Swapping side chains on a nanobody against ribosomal protein bS6

The target is small ribosomal subunit protein bS6 from Chloroflexota: MNGANERQYELVYILRPQLDEAGINSFDARLCEAITAQGGHDIATELWGKRTLAYPINRQYEGYYILHRFQMPPTGTEEVERLLRYSEDVMRFLLMRRDE

The starting nanobody, numbered sequentially rather than by an antibody scheme: QVQLVESGGGLVQAGGSLRLSCAASGRTSSIKTYGWYRQAPGKQRELVAAITSDGSTAYGDFVKGRFTISRGNAKNTVYLQMNSLSVEDTAVYYCAAISYDVSFPEILDPDKYDYWGQGTQVTVSS

The predicted pose of the binder on its target:
Amino acid sequence: MNGANERQYELVYILRPQLDEAGINSFDARLCEAITAQGGHDIATELWGKRTLAYPINRQYEGYYILHRFQMPPTGTEEVERLLRYSEDVMRFLLMRRDE
Amino acid sequence: QVQLVESGGGLVQAGGSLRLSCAASGRTSSIKTYGWYRQAPGKQRELVAAITSDGSTAYGDFVKGRFTISRGNAKNTVYLQMNSLSVEDTAVYYCAAISYDVSFPEILDPDKYDYWGQGTQVTVSS
């Protein structure tokens, strides 16, 4: 342990396809604020756009994929995941911790 | 030609622990990602945990720090350590593998996994 208790994370989340650009940007801003509040930083974002799902999620065959890469203390993952889990706009997400 | 065989399931009291094992055989050097999925009666399969060939790990949102995925020294065995179990964890647990290059988001998609085990039952009693 090098004194900084941080890990690198990748997050993919899938938003319902009916959201417009403003809705996507508004949610993503809230998520990034939550990450920052948990000590997260160096957030890189990739908008993958609307993608076809292999099987429907909540009767949707498409969704908007957003990818974030960031550094954050592992103690922050619960709050970030809670925000994603309880958003009605998020159909699915996955948070991966990089092994470095 | 990869075969996956799960073991370690069984009956456990709430609050208890189980360790699941997945033994991979065949052309295992091609495997890029191992995953654990679970399926309760009447529900869709859901990702529990994944581990990539470079050691990166991911967990389903319901895991909440209770489970740990790891690989054995020979990299042909994958483990799922499950702690603080509750009745909601009762399900059939499946080992799965992806044997080709995928991007991170594709790990989330069960249709991207080309090998599946037969499953092992985990039953948590109150």

All structures and binding changes here are computer predictions, not laboratory measurements.

The first mutant changes the nanobody's serine 56 to tyrosine, in CDR2, and is strongly disfavored by the calculation. Ser56 rests against the target's Met96 and Arg98. A bulky ring may fit poorly there, but no reliable complex emerges to show it.

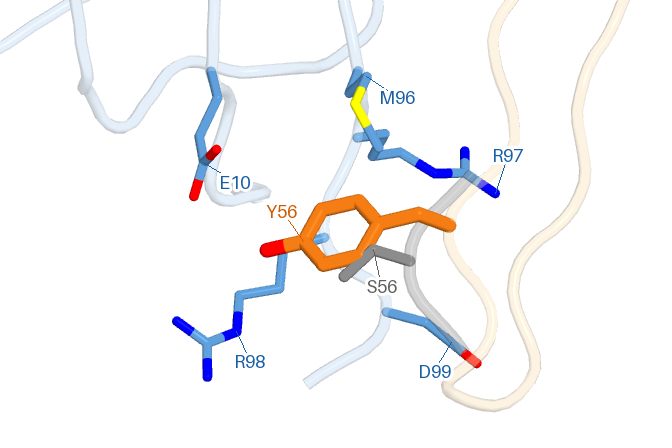
Serine 56 (gray) to tyrosine (orange), with target residues Glu10 and Met96 through Asp99 in blue. Dashes in these pictures mark polar contacts in a single prediction; the discussion ignores those that don't recur across predictions.

Swapping aspartate 54 to tyrosine, also in CDR2, is expected to reduce affinity sharply. Asp54 forms a salt bridge with the target's Arg98, which neutral tyrosine cannot make. The lost charge is a plausible cause, though the mutant's placement is uncertain.

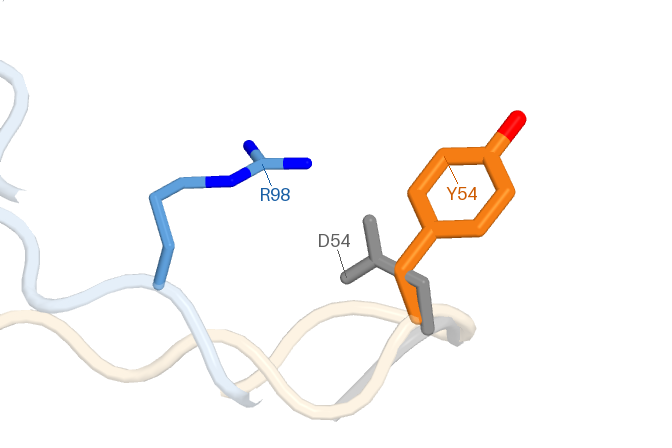
Aspartate 54 to tyrosine, overlaid on the earlier pose beside target Arg98.

Next, alanine 58 to glycine in CDR2 comes with leucine 108 to alanine in CDR3, and the calculation disfavors the pair. Ala58 touches the target's Leu94 and Met96, and Leu108 its Arg92 and Leu94. Both swaps remove nonpolar surface, but without a dependable pose their effects cannot be separated.

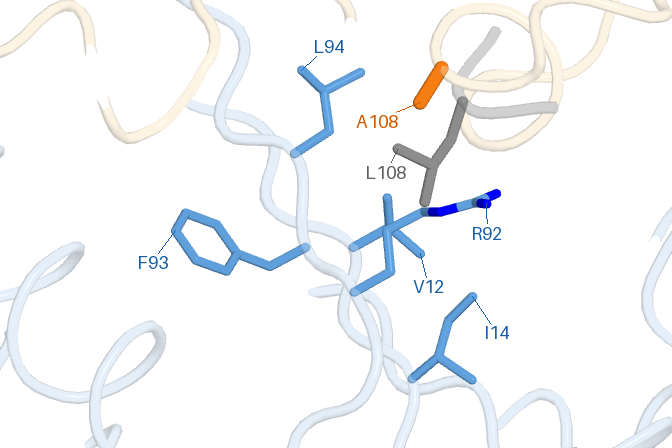
Leucine 108 to alanine, near target Val12, Ile14 and Arg92 through Leu94.

A CDR3 mutant combines phenylalanine 104 to valine, proline 105 to arginine and isoleucine 107 to valine. Predicted affinity is essentially unchanged, so the starting design remains the current lead. Val104 keeps most of the ring's contacts, losing target Leu67 but adding a backbone hydrogen bond with Glu10, and Val107 settles against target Leu94. Arg105 lies on the target's Trp48 and Tyr65, close to its similarly charged Arg51. Gains and losses may cancel.

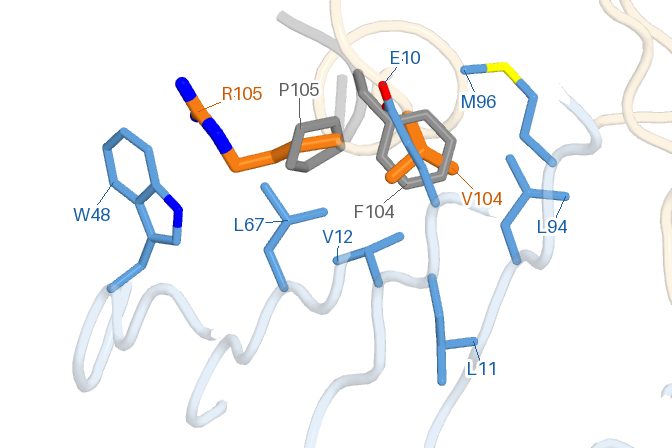
Phenylalanine 104 to valine and proline 105 to arginine, with target residues including Glu10, Val12, Trp48 and Leu67.

Threonine 57 to tyrosine in CDR2, with serine 103 to glycine and proline 105 to glycine in CDR3, is expected to enhance affinity. Tyr57 keeps threonine's backbone pairing with target Arg97, and its longer side chain adds packing and hydrogen bonds with Arg97 and Asp99. The glycines make little contact, but may let the loop adjust, as neighboring Glu106 now reaches target Trp48. No single swap can take the credit, and all three enter the current lead.

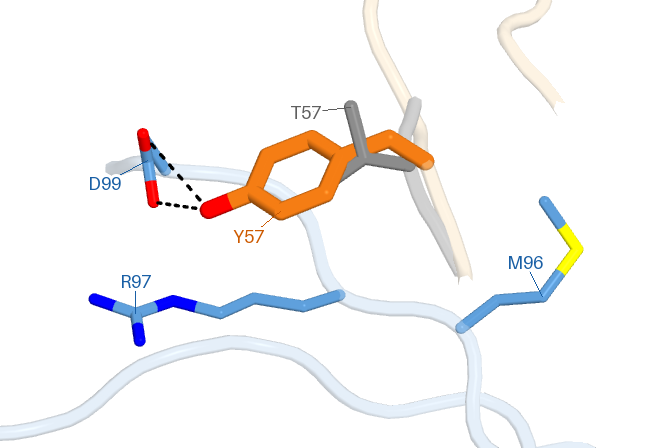
Threonine 57 to tyrosine, beside target Met96, Arg97 and Asp99.

Serine 56 to arginine, together with proline 110 to glutamate in CDR3, is favored by the calculation. Ser56 only grazes the target by now, whereas Arg56 forms a salt bridge with its Glu10 and lies along its Arg98, despite their like charges. Glu110 retains proline's contact with target Tyr55 but not Ala54, and the nanobody's Asp109 gains a hydrogen bond to target Tyr65. Either new polar link could help, and both swaps carry forward.

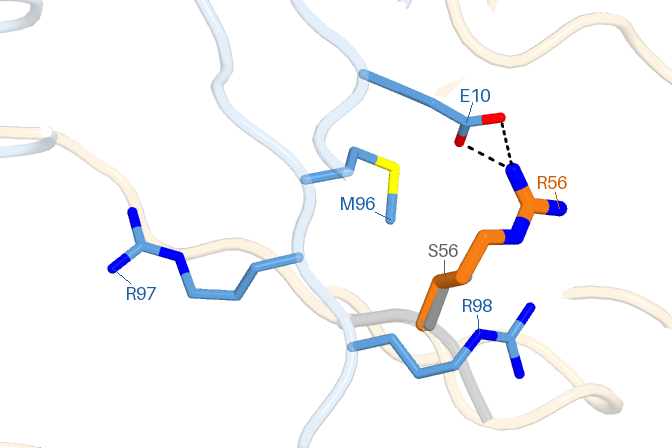
Serine 56 to arginine, with target Glu10 and Met96 through Arg98.

Changing arginine 56 to serine, tyrosine 57 to threonine and phenylalanine 104 to tyrosine is expected to reduce affinity greatly. This removes the side chains that reach the target's Glu10 and Asp99 from CDR2, and adds a hydroxyl to a ring lying against its nonpolar Leu11, Val12 and Leu67. Any of these could hurt, and the modelled complex is too uncertain to say which.

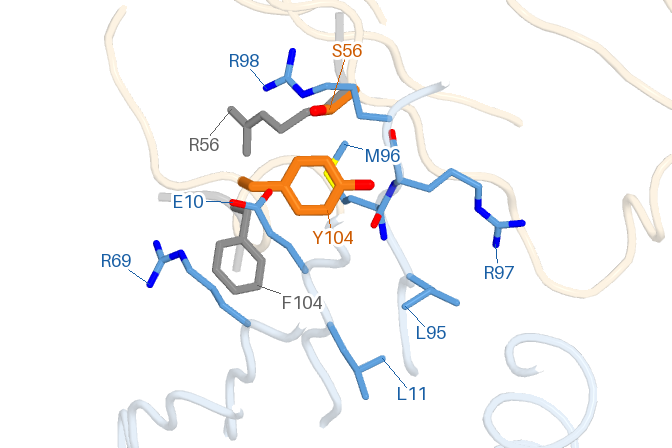
Phenylalanine 104 to tyrosine and arginine 56 to serine, overlaid on the earlier pose near target Glu10, Leu11, Arg69 and Arg98.

Another mutant takes tyrosine 57 to threonine, glycine 105 to proline and aspartate 109 to glutamate. The calculation strongly disfavors it and finds no convincing pose. Threonine probably gives up the ring's contacts with target Arg97 through Asp99, while proline stiffens CDR3 and the longer glutamate may upset the hydrogen bond to target Tyr65.

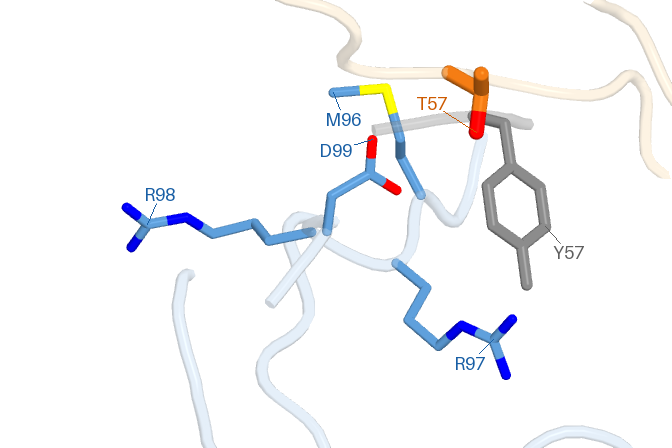
Tyrosine 57 to threonine, alongside target Met96 through Asp99.

On its own, tyrosine 57 to asparagine is expected to reduce affinity substantially. Asparagine can form hydrogen bonds, but lacks the ring that spreads over the target's Arg97, Arg98 and Asp99. Although the mutant cannot be placed reliably, this single swap suggests that tyrosine's reach and surface matter.

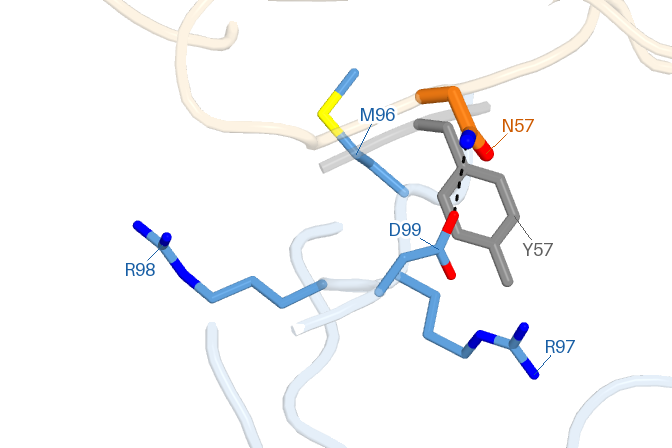
Tyrosine 57 to asparagine, alongside target Met96 through Asp99.

Pairing aspartate 54 to leucine with arginine 56 to asparagine is heavily disfavored by the calculation. The old residues form salt bridges with the target's Arg98 and Glu10, respectively, and neither replacement is charged. Losing both bridges is a likely explanation, with no trustworthy structure to check it against.

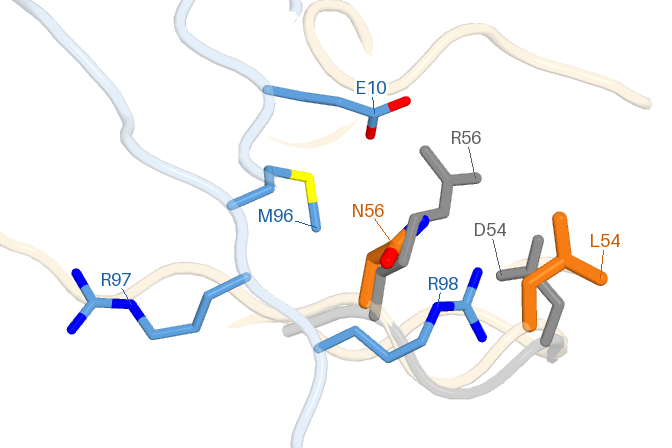
Arginine 56 to asparagine and aspartate 54 to leucine, overlaid on the earlier pose with target Glu10 and Met96 through Arg98.

Alanine 58 to glycine, now tried alone, is favored by the calculation and joins the current lead. Without its methyl group, the residue only brushes the target's Leu94, Leu95 and Met96, while the nanobody's Asp109 gains a salt bridge to target Arg51. The local contacts do not explain the gain, though the nanobody may seat itself differently. This casts suspicion on leucine 108 to alanine in the earlier pair, but that mutant had a different background.

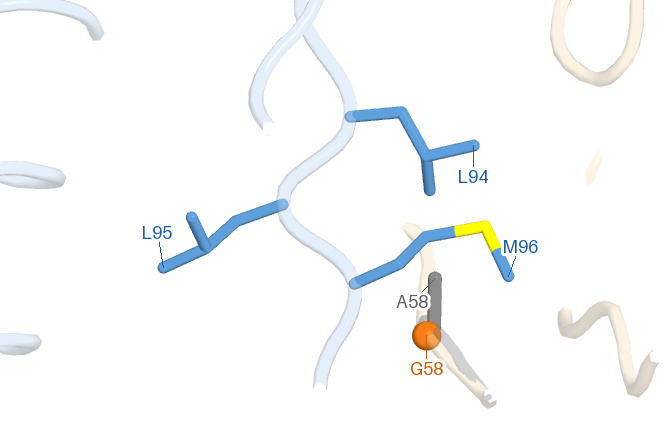
Alanine 58 to glycine, facing target Leu94, Leu95 and Met96.

Arginine 56 to asparagine plus lysine 112 to threonine, in CDR3, is expected to reduce affinity. Asn56 offers target Glu10 a hydrogen bond in place of a salt bridge. Thr112 removes a positive charge near target Arg51 but makes no lasting contact, so any relief seems too small to compensate.

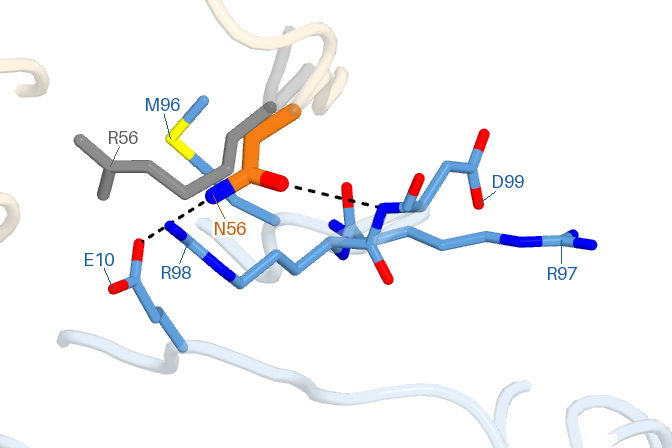
Arginine 56 to asparagine, with target Glu10 and Met96 through Asp99.

With tyrosine 59 to arginine in CDR2 and glycine 105 to leucine, the next mutant is strongly disfavored by the calculation. Both old residues make only glancing contact. Arg59 gains a salt bridge to target Glu81, and Leu105 presses on the target's Val12, Trp48 and Tyr65. However, the nanobody's Glu106 loses target Trp48, and its Leu108 loses target Ile14 and Phe93. The new contacts may come at the cost of a better CDR3 fit.

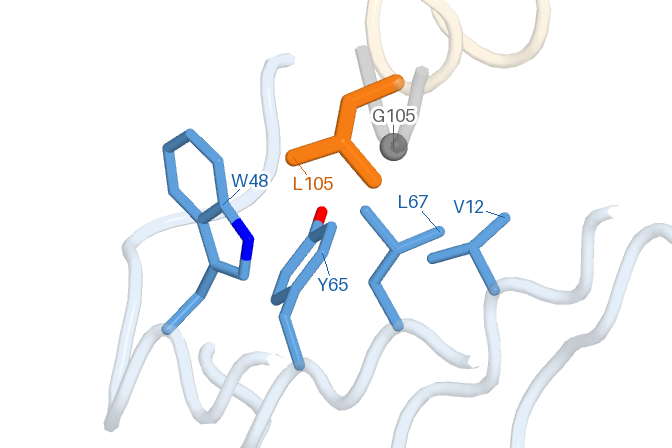
Glycine 105 to leucine, among target Val12, Trp48, Tyr65 and Leu67.

Threonine 52 to proline and glycine 55 to phenylalanine in CDR2, combined with phenylalanine 104 to methionine, are expected to reduce affinity markedly. Pro52 and Phe55 touch the target more than their predecessors, both meeting its Met96, and Met104 keeps most of the old ring's partners. But Phe55 also lies against target Glu10, and the nanobody's Arg56 loses its salt bridge there, hinting at a costly rearrangement of CDR2.

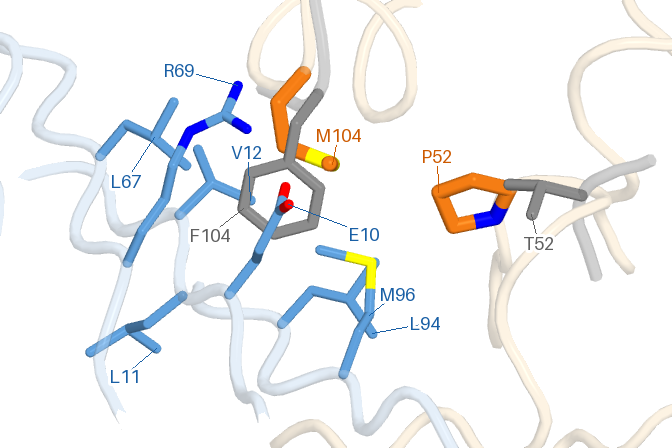
Phenylalanine 104 to methionine and threonine 52 to proline, with target residues including Glu10, Val12, Leu67 and Met96.

Arginine 56 to aspartate reverses a charge, and the calculation strongly disfavors it. The salt bridge with target Glu10 gives way to two neighboring negative charges, and the nanobody's Asp54 loses its salt bridge and backbone hydrogen bond with target Arg98. Repulsion probably unsettles this part of the loop.

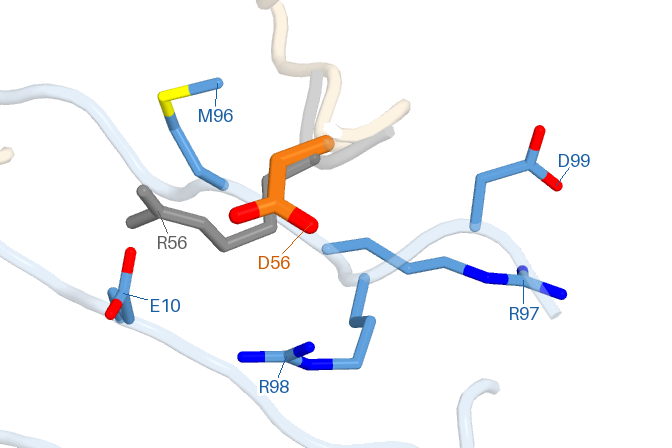
Arginine 56 to aspartate, with target Glu10 and Met96 through Asp99.

Swapping glycine 105 to isoleucine is expected to reduce affinity. Ile105 leans on the target's Trp48, Tyr65 and Leu67, which glycine hardly reaches, yet the nanobody's Glu106 and Leu108 lose the same contacts as in the Leu105 mutant. A bulky nonpolar residue here appears to displace its neighbors.

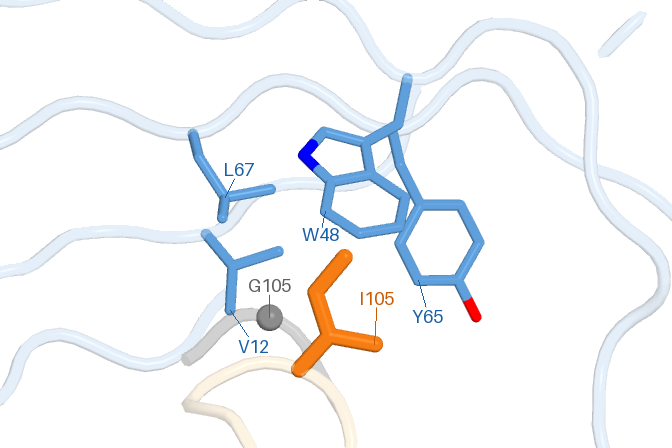
Glycine 105 to isoleucine, among target Val12, Trp48, Tyr65 and Leu67.

The best design overall carries Arg56, Tyr57, Gly58, Gly103, Gly105 and Glu110. It is strongly favored over the start, with a confidently predicted interface: QVQLVESGGGLVQAGGSLRLSCAASGRTSSIKTYGWYRQAPGKQRELVAAITSDGRYGYGDFVKGRFTISRGNAKNTVYLQMNSLSVEDTAVYYCAAISYDVGFGEILDEDKYDYWGQGTQVTVSS

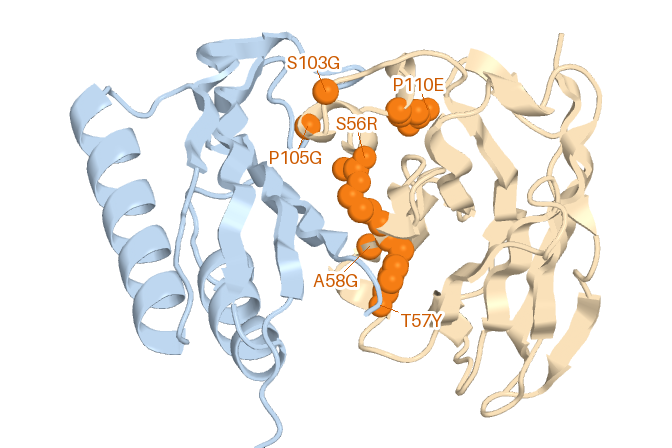
The final complex, with the target pale blue, the nanobody pale orange and side chains that differ from the start as orange spheres.

Against this target, the predictions favor a CDR2 with matched charges: aspartate at 54 for the target's Arg98 and arginine at 56 for its Glu10. Beside them, they prefer tyrosine at 57, pairing with the target's backbone and covering its Arg97 through Asp99, followed by glycine at 58.

In CDR3, the favored design sets nonpolar Phe104, Ile107 and Leu108 on the target patch around Val12, Leu67, Leu94 and Met96, although valines at 104 and 107 are tolerated in one combination. Its Asp109 meets the target's Arg51 and Tyr65. Framework residues Gln44, Leu47 and Asp61, never varied, contact target Tyr55, Leu94 and Arg85, respectively.

The predictions argue against an acid or tyrosine at nanobody position 56, removing the charge at 54, shortening Tyr57, or filling position 105 with a bulky nonpolar side chain whose new contacts cost its neighbors theirs.